The target is a VOC domain-containing protein.

Target sequence: MILGVDHVQITIPKGAEEEGKSFYCDILGLKEVEKPDSLKGRGGFWLEAGSLQVHVGTEEGFDRLSTKAHVAYQVEDISFWRDRLSENKIEIFDSVPIPGFERFEFRDPFGNRVEMIQEIK

Starting nanobody binder, numbered sequentially along its chain: QVQLVESGGGVVQTGDSLMLSCTVSGHISDVVAMGWFRQTPRKQREFVAAISVRFNYPIYGNSVKGRFTVSRDNAKNMVYLRMNSLKPEDTAVYFCAVALILPLDRRNEKKYDYWGQGTQVTVSS

Here is the predicted structure of the unmutated complex.
């Protein structure tokens, strides 16, 4: 029996870890967590996102602008996040509505598709 | 207002290298991305390369990846395109462009707010 999702992985180009942290930690506010010693030196970094982890690996040769694949982050205050992305001069896109939710999408500096979503109660 | 002036175009041979420069002036604090596009006698501009200002991360068009390098000099407010292993297919007018909002798709020419007048690059056999 599958019990749930343990973590998700996204990739950035090799050597882009500092730019990645500038986006995911400084702008999005995710906290970096330490990788196990056995995985240190492989590049990338790990993030905490609520009860799950986001593992940021490194990968060359991947066209991130051509894929539909993305991570959707649940947020407490989607209006705050719209403003934060606007303040950082990042274009956002309102995708097809999901009844009962507010959501929007954007791309990270490397082209990864990212979604923010909030259930409306 | 932002003004862009390209330089460094010319006539070269197949296999040669060439570096294009773009001087960016005016209200440059609002610029968040800088890019290079090219146009052949066909009607549509082709994306060549772009670089984000804050994140300093380059993206390349498929036809130039591995051969071209985009870079910036913040102190001089310049963006460069180093073109190696040039082919006759690289013959085009090359345009510098900037965006004031980091585009969802940095390859989309419609997302760029200010454009230079272009510089000709001709690659002979």
């Amino acid at each position: 029996m599958i019990l749930g999702v343990d973590h998700v992985q996204i990739t950035i180009p090799k050597g882009a870890e500092e730019e990645g942290k500038s986006f995911y930690c400084d702008i999005l506010g995710l906290k970096e967590v330490e990788k196990p010693d056995s995985l240190k030196g492989r590049g990338g970094f790990w993030l905490e996102a609520g009860s799950l982890q986001v593992h940021v690996g490194t990968e060359e040769g991947f066209d991130r602008l051509s894929t539909k694949a993305h991570v959707a982050y649940q947020v407490e205050d989607i209006s705050f996040w719209r403003d934060r992305l606007s303040e950082n001069k990042i274009e956002i896109f309102d995708s097809v509505p999901i009844p009962g939710f507010e959501r929007f999408e954007f791309r990270d500096p490397f082209g990864n598709r990212v979604e923010m979503i909030q259930e409306i109660k | 207002q932002v003004q862009l002036v390209e330089s460094g175009g010319g006539v070269v041979q197949t296999g040669d290298s060439l570096m294009l420069s773009c001087t960016v002036s005016g209200h440059i604090s609002d610029v968040v991305a800088m890019g290079w596009f090219r146009q052949t006698p066909r009607k549509q501009r082709e994306f060549v390369a772009a670089i984000s200002v804050r994140f300093n991360y380059p993206i390349y068009g498929n036809s130039v990846k591995g051969r071209f390098t985009v870079s910036r000099d913040n102190a001089k407010n310049m963006v460069y395109l180093r073109m190696n292993s040039l082919k006759p297919e690289d013959t085009a007018v090359y345009f510098c462009a900037v965006a004031l909002i980091l585009p969802l798709d940095r390859r989309n020419e419609k997302k760029y707010d200010y454009w230079g007048q272009g510089t000709q690059v001709t690659v002979s056999s």

All structures and outcomes here are computed predictions, not measurements.

## Candidate 1

Problem: True or false: P103->I + K111->R is predicted to bind better than the starting design.

Solution: False, it does far worse. Binder P103 only grazes target E91, but binder K111 forms a salt bridge with it. Although arginine keeps the charge, the candidate cannot be placed confidently, so contacts offer no explanation.

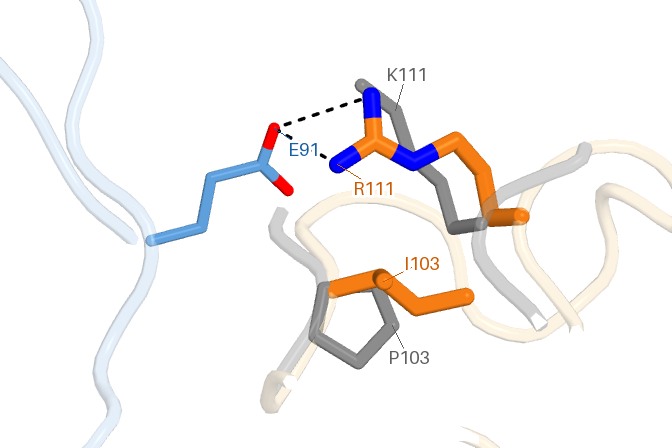
P103->I + K111->R near target E91, with old side chains gray, new ones orange and target residues blue. Each close-up shows one of several predicted models, with close polar atoms joined by dashes; the description keeps to bonds found in a majority of the models.

## Candidate 2

Problem: Y57->M + I101->R + D105->Y: good idea or bad idea for binding?

Solution: Bad idea; predicted binding drops sharply. Beforehand, binder Y57 rests on target P13 and F110, binder I101 on target I90 and E91, and binder D105 skims target L65. Afterward, no reliable pose emerges. Disrupted nonpolar packing is one possible cause.

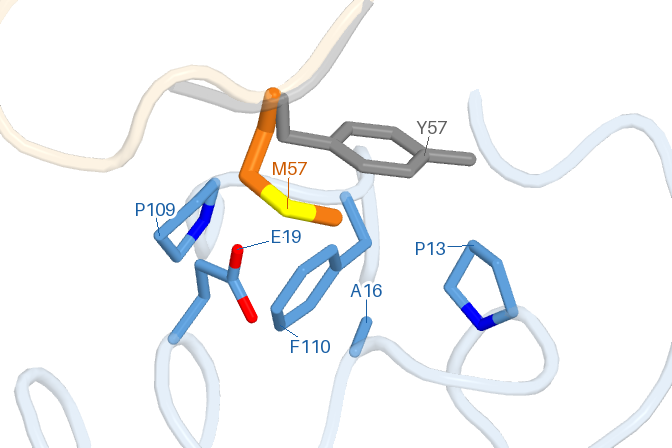
Y57->M laid onto the earlier pose, near target P13, P109 and F110.

## Candidate 3

Problem: What does L104->Q + R107->P do to predicted affinity?

Solution: Lowers it greatly. Binder Q104 keeps the backbone hydrogen bond to target E91 and trades contact with target F106 for target R107. The binder's own R107, turned to proline, loses its salt bridge to target D63 and most contact with target L65. Proline may also constrain the CDR3 loop.

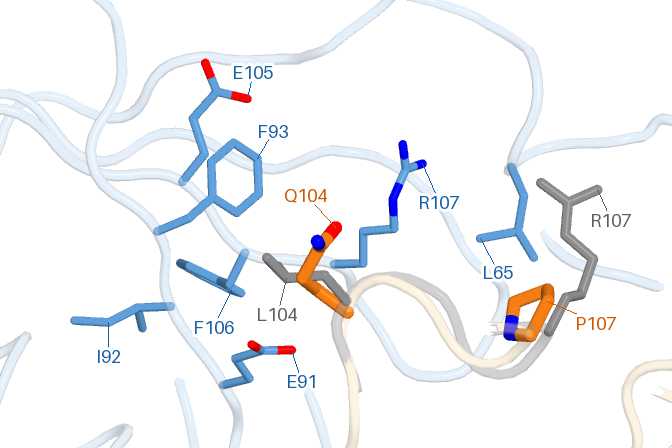
L104->Q + R107->P near target L65, E91, F93 and R107.

## Candidate 4

Problem: Is Y57->H + L104->A expected to keep, gain or lose binding?

Solution: Likely to gain, and it becomes the running best. Binder H57 keeps a ring against target P13 and F110. Binder A104 retains the backbone bond to target E91 and packing on F93, and meets target R107 instead of F106. Leucine's bulk seems dispensable, but these contacts do not explain the gain.

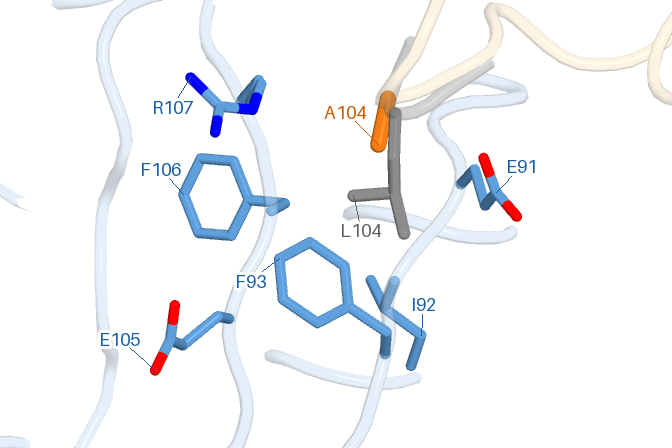
L104->A near target E91, F93, F106 and R107.

## Candidate 5

Problem: Does H57->Y + R107->Y + E109->P enhance binding?

Solution: No, it reduces predicted binding. Binder Y57 adds contact with target A16, while binder Y107 stays on target L65 but gives up the salt bridge to target D63. Binder position 109 has no lasting contact either way, though proline could alter its loop. No single swap can be blamed.

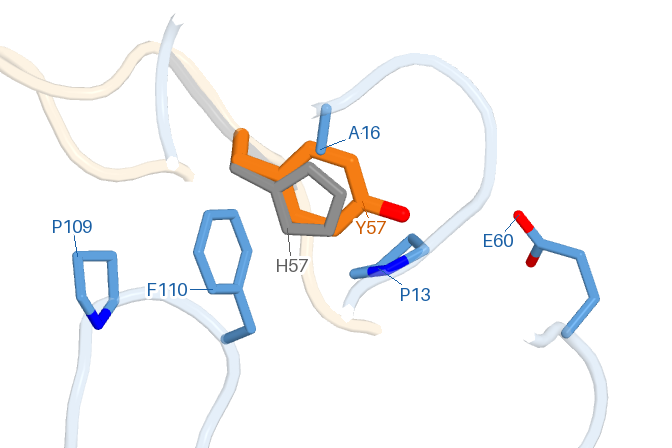
H57->Y near target P13, A16 and F110.

## Candidate 6

Problem: True or false: I59->S + L102->F + R106->Q is predicted to outperform the running best.

Solution: False, it underperforms. Binder F102 keeps its backbone bonds to target K89 and E91 and adds packing on target P109. However, binder S59 leaves target L65, binder Q106 loses arginine's hydrogen bonds to the target backbone at D108 and P109, and binder R107 loses its salt bridge. These losses probably outweigh the added packing.

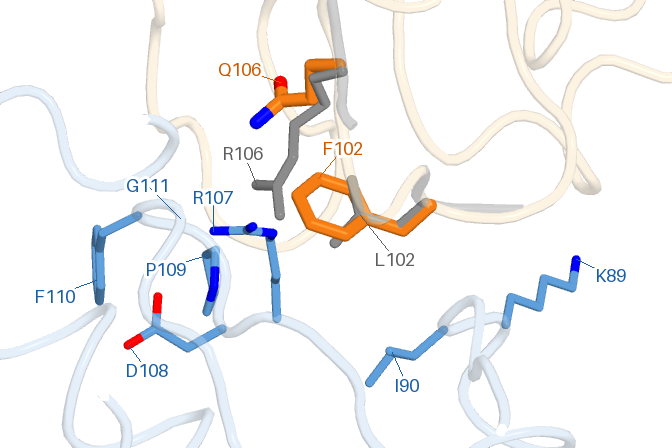
L102->F + R106->Q near target K89, D108 and P109.

## Candidate 7

Problem: V32->W + F55->M: good idea or bad idea?

Solution: Bad idea; modelled binding falls steeply. In the running best, binder V32 lies against target K89, and binder F55 against target F23 and P109. The candidate has no dependable pose. Tryptophan may crowd CDR1, or methionine may fit less well than a flat ring.

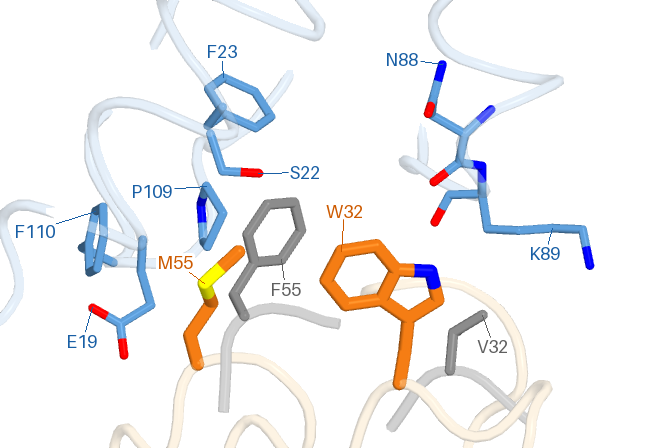
V32->W + F55->M near target F23, K89 and P109.

## Candidate 8

Problem: What does R106->F + K111->Y do to computed affinity?

Solution: Lowers it greatly. Binder R106 had bonded to the target backbone at D108 and P109, and binder K111 had paired with target E91; now the binder's placement is uncertain. Phenylalanine's side chain donates no hydrogen bonds and tyrosine lacks positive charge, which plausibly removes both anchors.

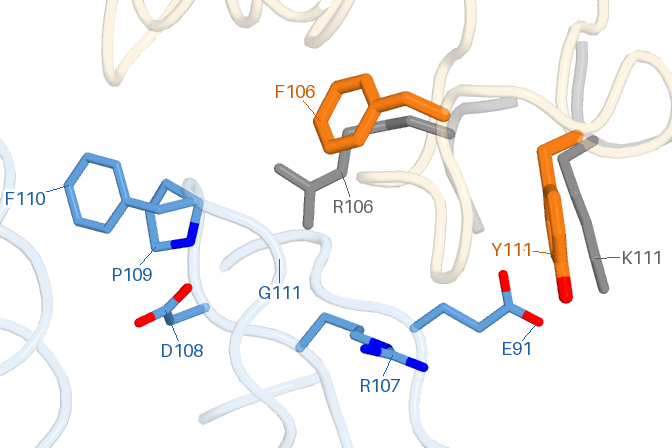
R106->F + K111->Y near target E91, D108 and P109.

## Candidate 9

Problem: Should we expect S29->D + A33->Q + R107->Y to keep, gain or lose binding?

Solution: Expect a gain; this is the new running best. Binder Y107 replaces the salt bridge to target D63 with a hydrogen bond and stays on target L65. Binder R106 adds packing on L65 and a bond to the backbone of target R107, a residue binder A104 stops packing against. In CDR1, position 29 still only brushes target K89, and 33 has no steady partner. The CDR3 adjustments may be responsible, but no swap is isolated.

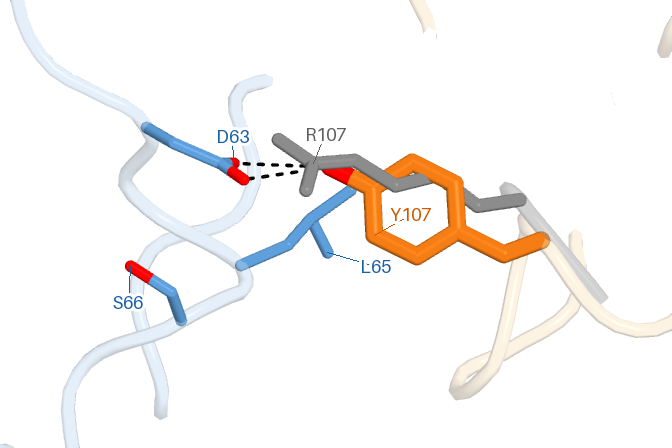
R107->Y near target D63, L65 and S66.

## Candidate 10

Problem: Does R54->Y + K111->Y enhance binding?

Solution: No, predicted binding is much weaker. Binder Y54 loses arginine's hydrogen bonds to target S22 and N88 and its packing on I27. Binder Y111 cannot form the salt bridge with target E91, and binder F55 and I101 also shed some packing. Tyrosine seems a poor substitute for these flexible, charged side chains.

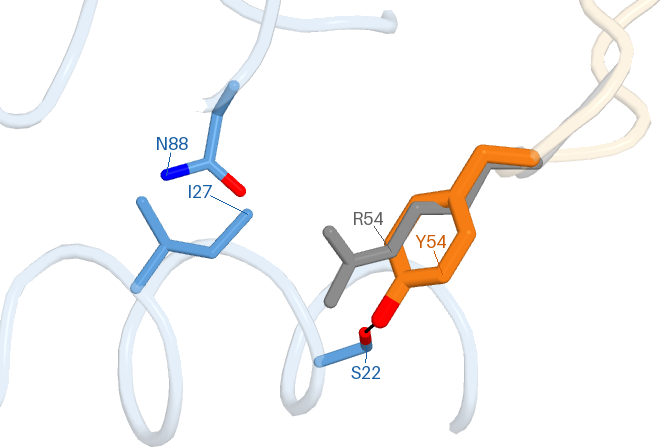
R54->Y near target S22, I27 and N88.

## Candidate 11

Problem: True or false: I101->V + A104->Y is predicted to bind better than the running best.

Solution: False, they roughly tie, so neither swap is kept. Binder V101 preserves packing on target I90 and E91. Binder Y104 adds packing on target E105, F106 and R107, and hydrogen bonds to target E105 and R113. Extra contacts need not improve a design.

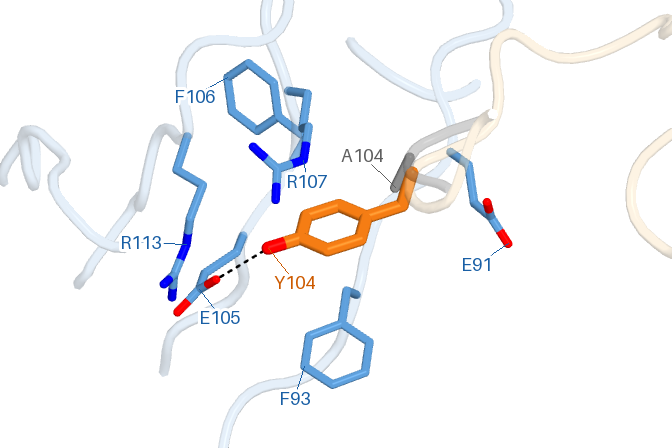
A104->Y near target F93, E105, F106, R107 and R113.

## Candidate 12

Problem: R54->K + D105->Y: good or bad for binding?

Solution: Bad; predicted binding drops. Binder K54 keeps the charge but loses the hydrogen bonds to target S22 and N88, suggesting that arginine's reach and shape matter. Binder Y105 gains packing and a hydrogen bond with target R107, but binder R106 loses its hold on target L65 and R107, and binder Y107 its bond to target D63.

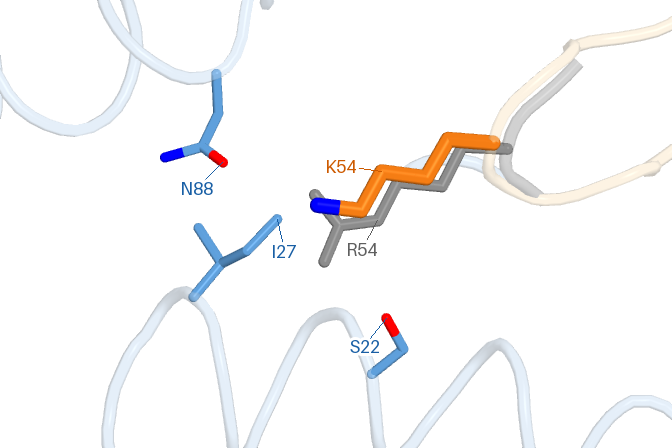
R54->K near target S22, I27 and N88.

## Candidate 13

Problem: What does S52->D + P58->K do to predicted affinity?

Solution: Raises it, giving a new running best. Neither CDR2 position had a steady contact, and now binder D52 merely grazes target P109. Nearby, binder H57 gains packing on P109, while binder R54 leaves target I27 and shifts its N88 bond to that residue's backbone. The benefit may be indirect, through loop shape.

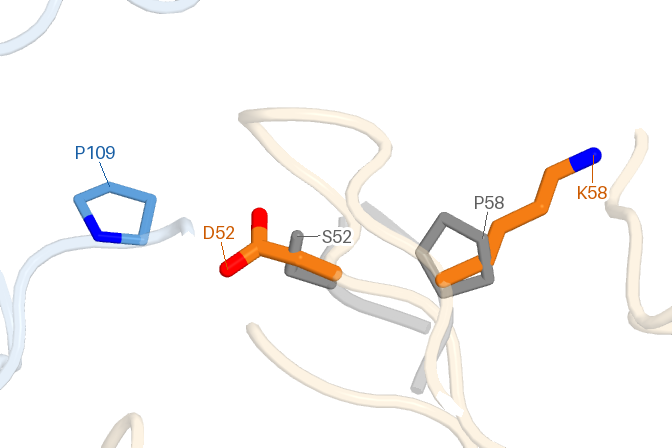
S52->D + P58->K near target P109.

## Candidate 14

Problem: Is D105->K + R106->L expected to keep, gain or lose binding?

Solution: Likely to lose a great deal. Binder position 105 remains at the fringe of target E91. Binder L106 loses arginine's bonds to the target backbone at R107, D108 and P109, and binder Y107 loses its bond to target D63. Removing arginine's hydrogen bond donors is the likelier cause.

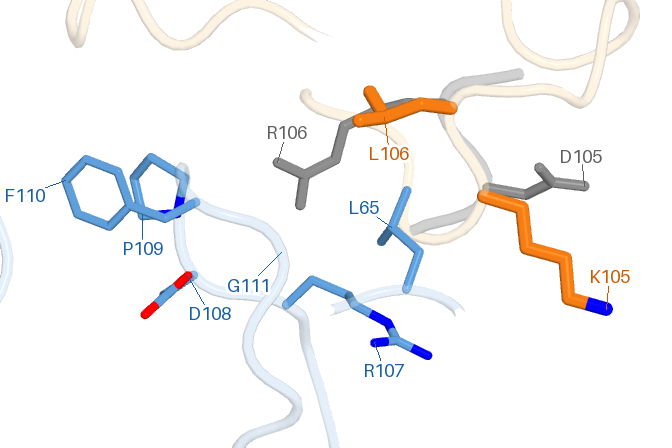
D105->K + R106->L near target L65, R107, D108 and P109.

## Candidate 15

Problem: Does F55->I + P103->L + D105->Y enhance binding?

Solution: No, it sharply reduces modelled binding. Binder F55 had nestled against target E19, F23 and P109, while binder P103 and D105 hardly reached target E91. With no trustworthy new pose, lost ring packing and a looser CDR3 are only possible explanations.

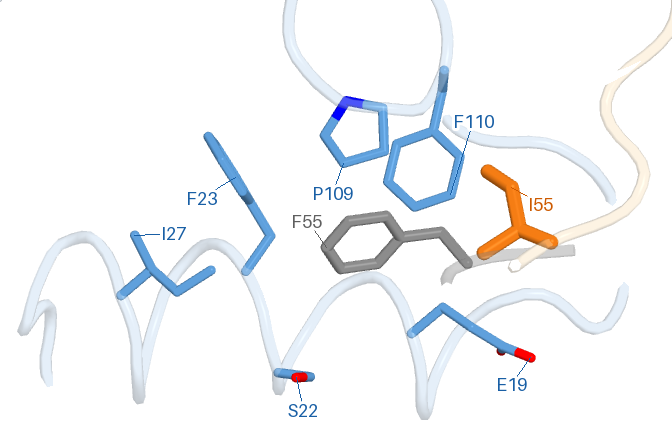
F55->I near target E19, F23 and P109.

## What the target wants

Candidate 13 is the overall best, predicted to bind far better than the start. It carries S29->D + A33->Q + S52->D + Y57->H + P58->K + L104->A + R107->Y.

Final sequence: QVQLVESGGGVVQTGDSLMLSCTVSGHIDDVVQMGWFRQTPRKQREFVAAIDVRFNHKIYGNSVKGRFTVSRDNAKNMVYLRMNSLKPEDTAVYFCAVALILPADRYNEKKYDYWGQGTQVTVSS

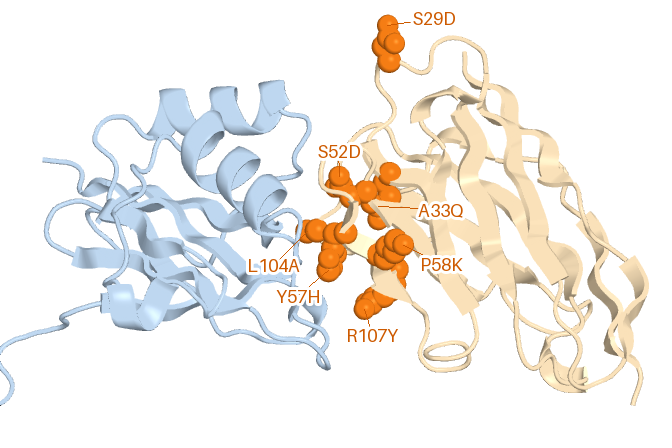
The final complex, with the target pale blue, the binder pale orange and side chains that differ from the start as orange spheres.

The predictions favor a CDR3 whose backbone, at L102 and A104, bonds to the target's K89 to E91 stretch, with an aliphatic side chain at 101 alongside. They favor arginine at binder 106 for the target backbone from R107 to P109, and lysine at binder 111 for target E91. Alanine suffices at binder 104, while tyrosine or arginine at binder 107 reaches target D63 and L65.

In CDR2, they favor R54 bonding to target N88, rings at 55 and 57 against target F23, P109 and F110, and I59 on target L65. In CDR1, acidic D30 and small V32 meet target K89.

The predictions argue against replacing binder R54, F55, P103, R106 or K111, or adding proline at binder 107 or 109. These swaps all come in combinations, so their individual costs remain inferences.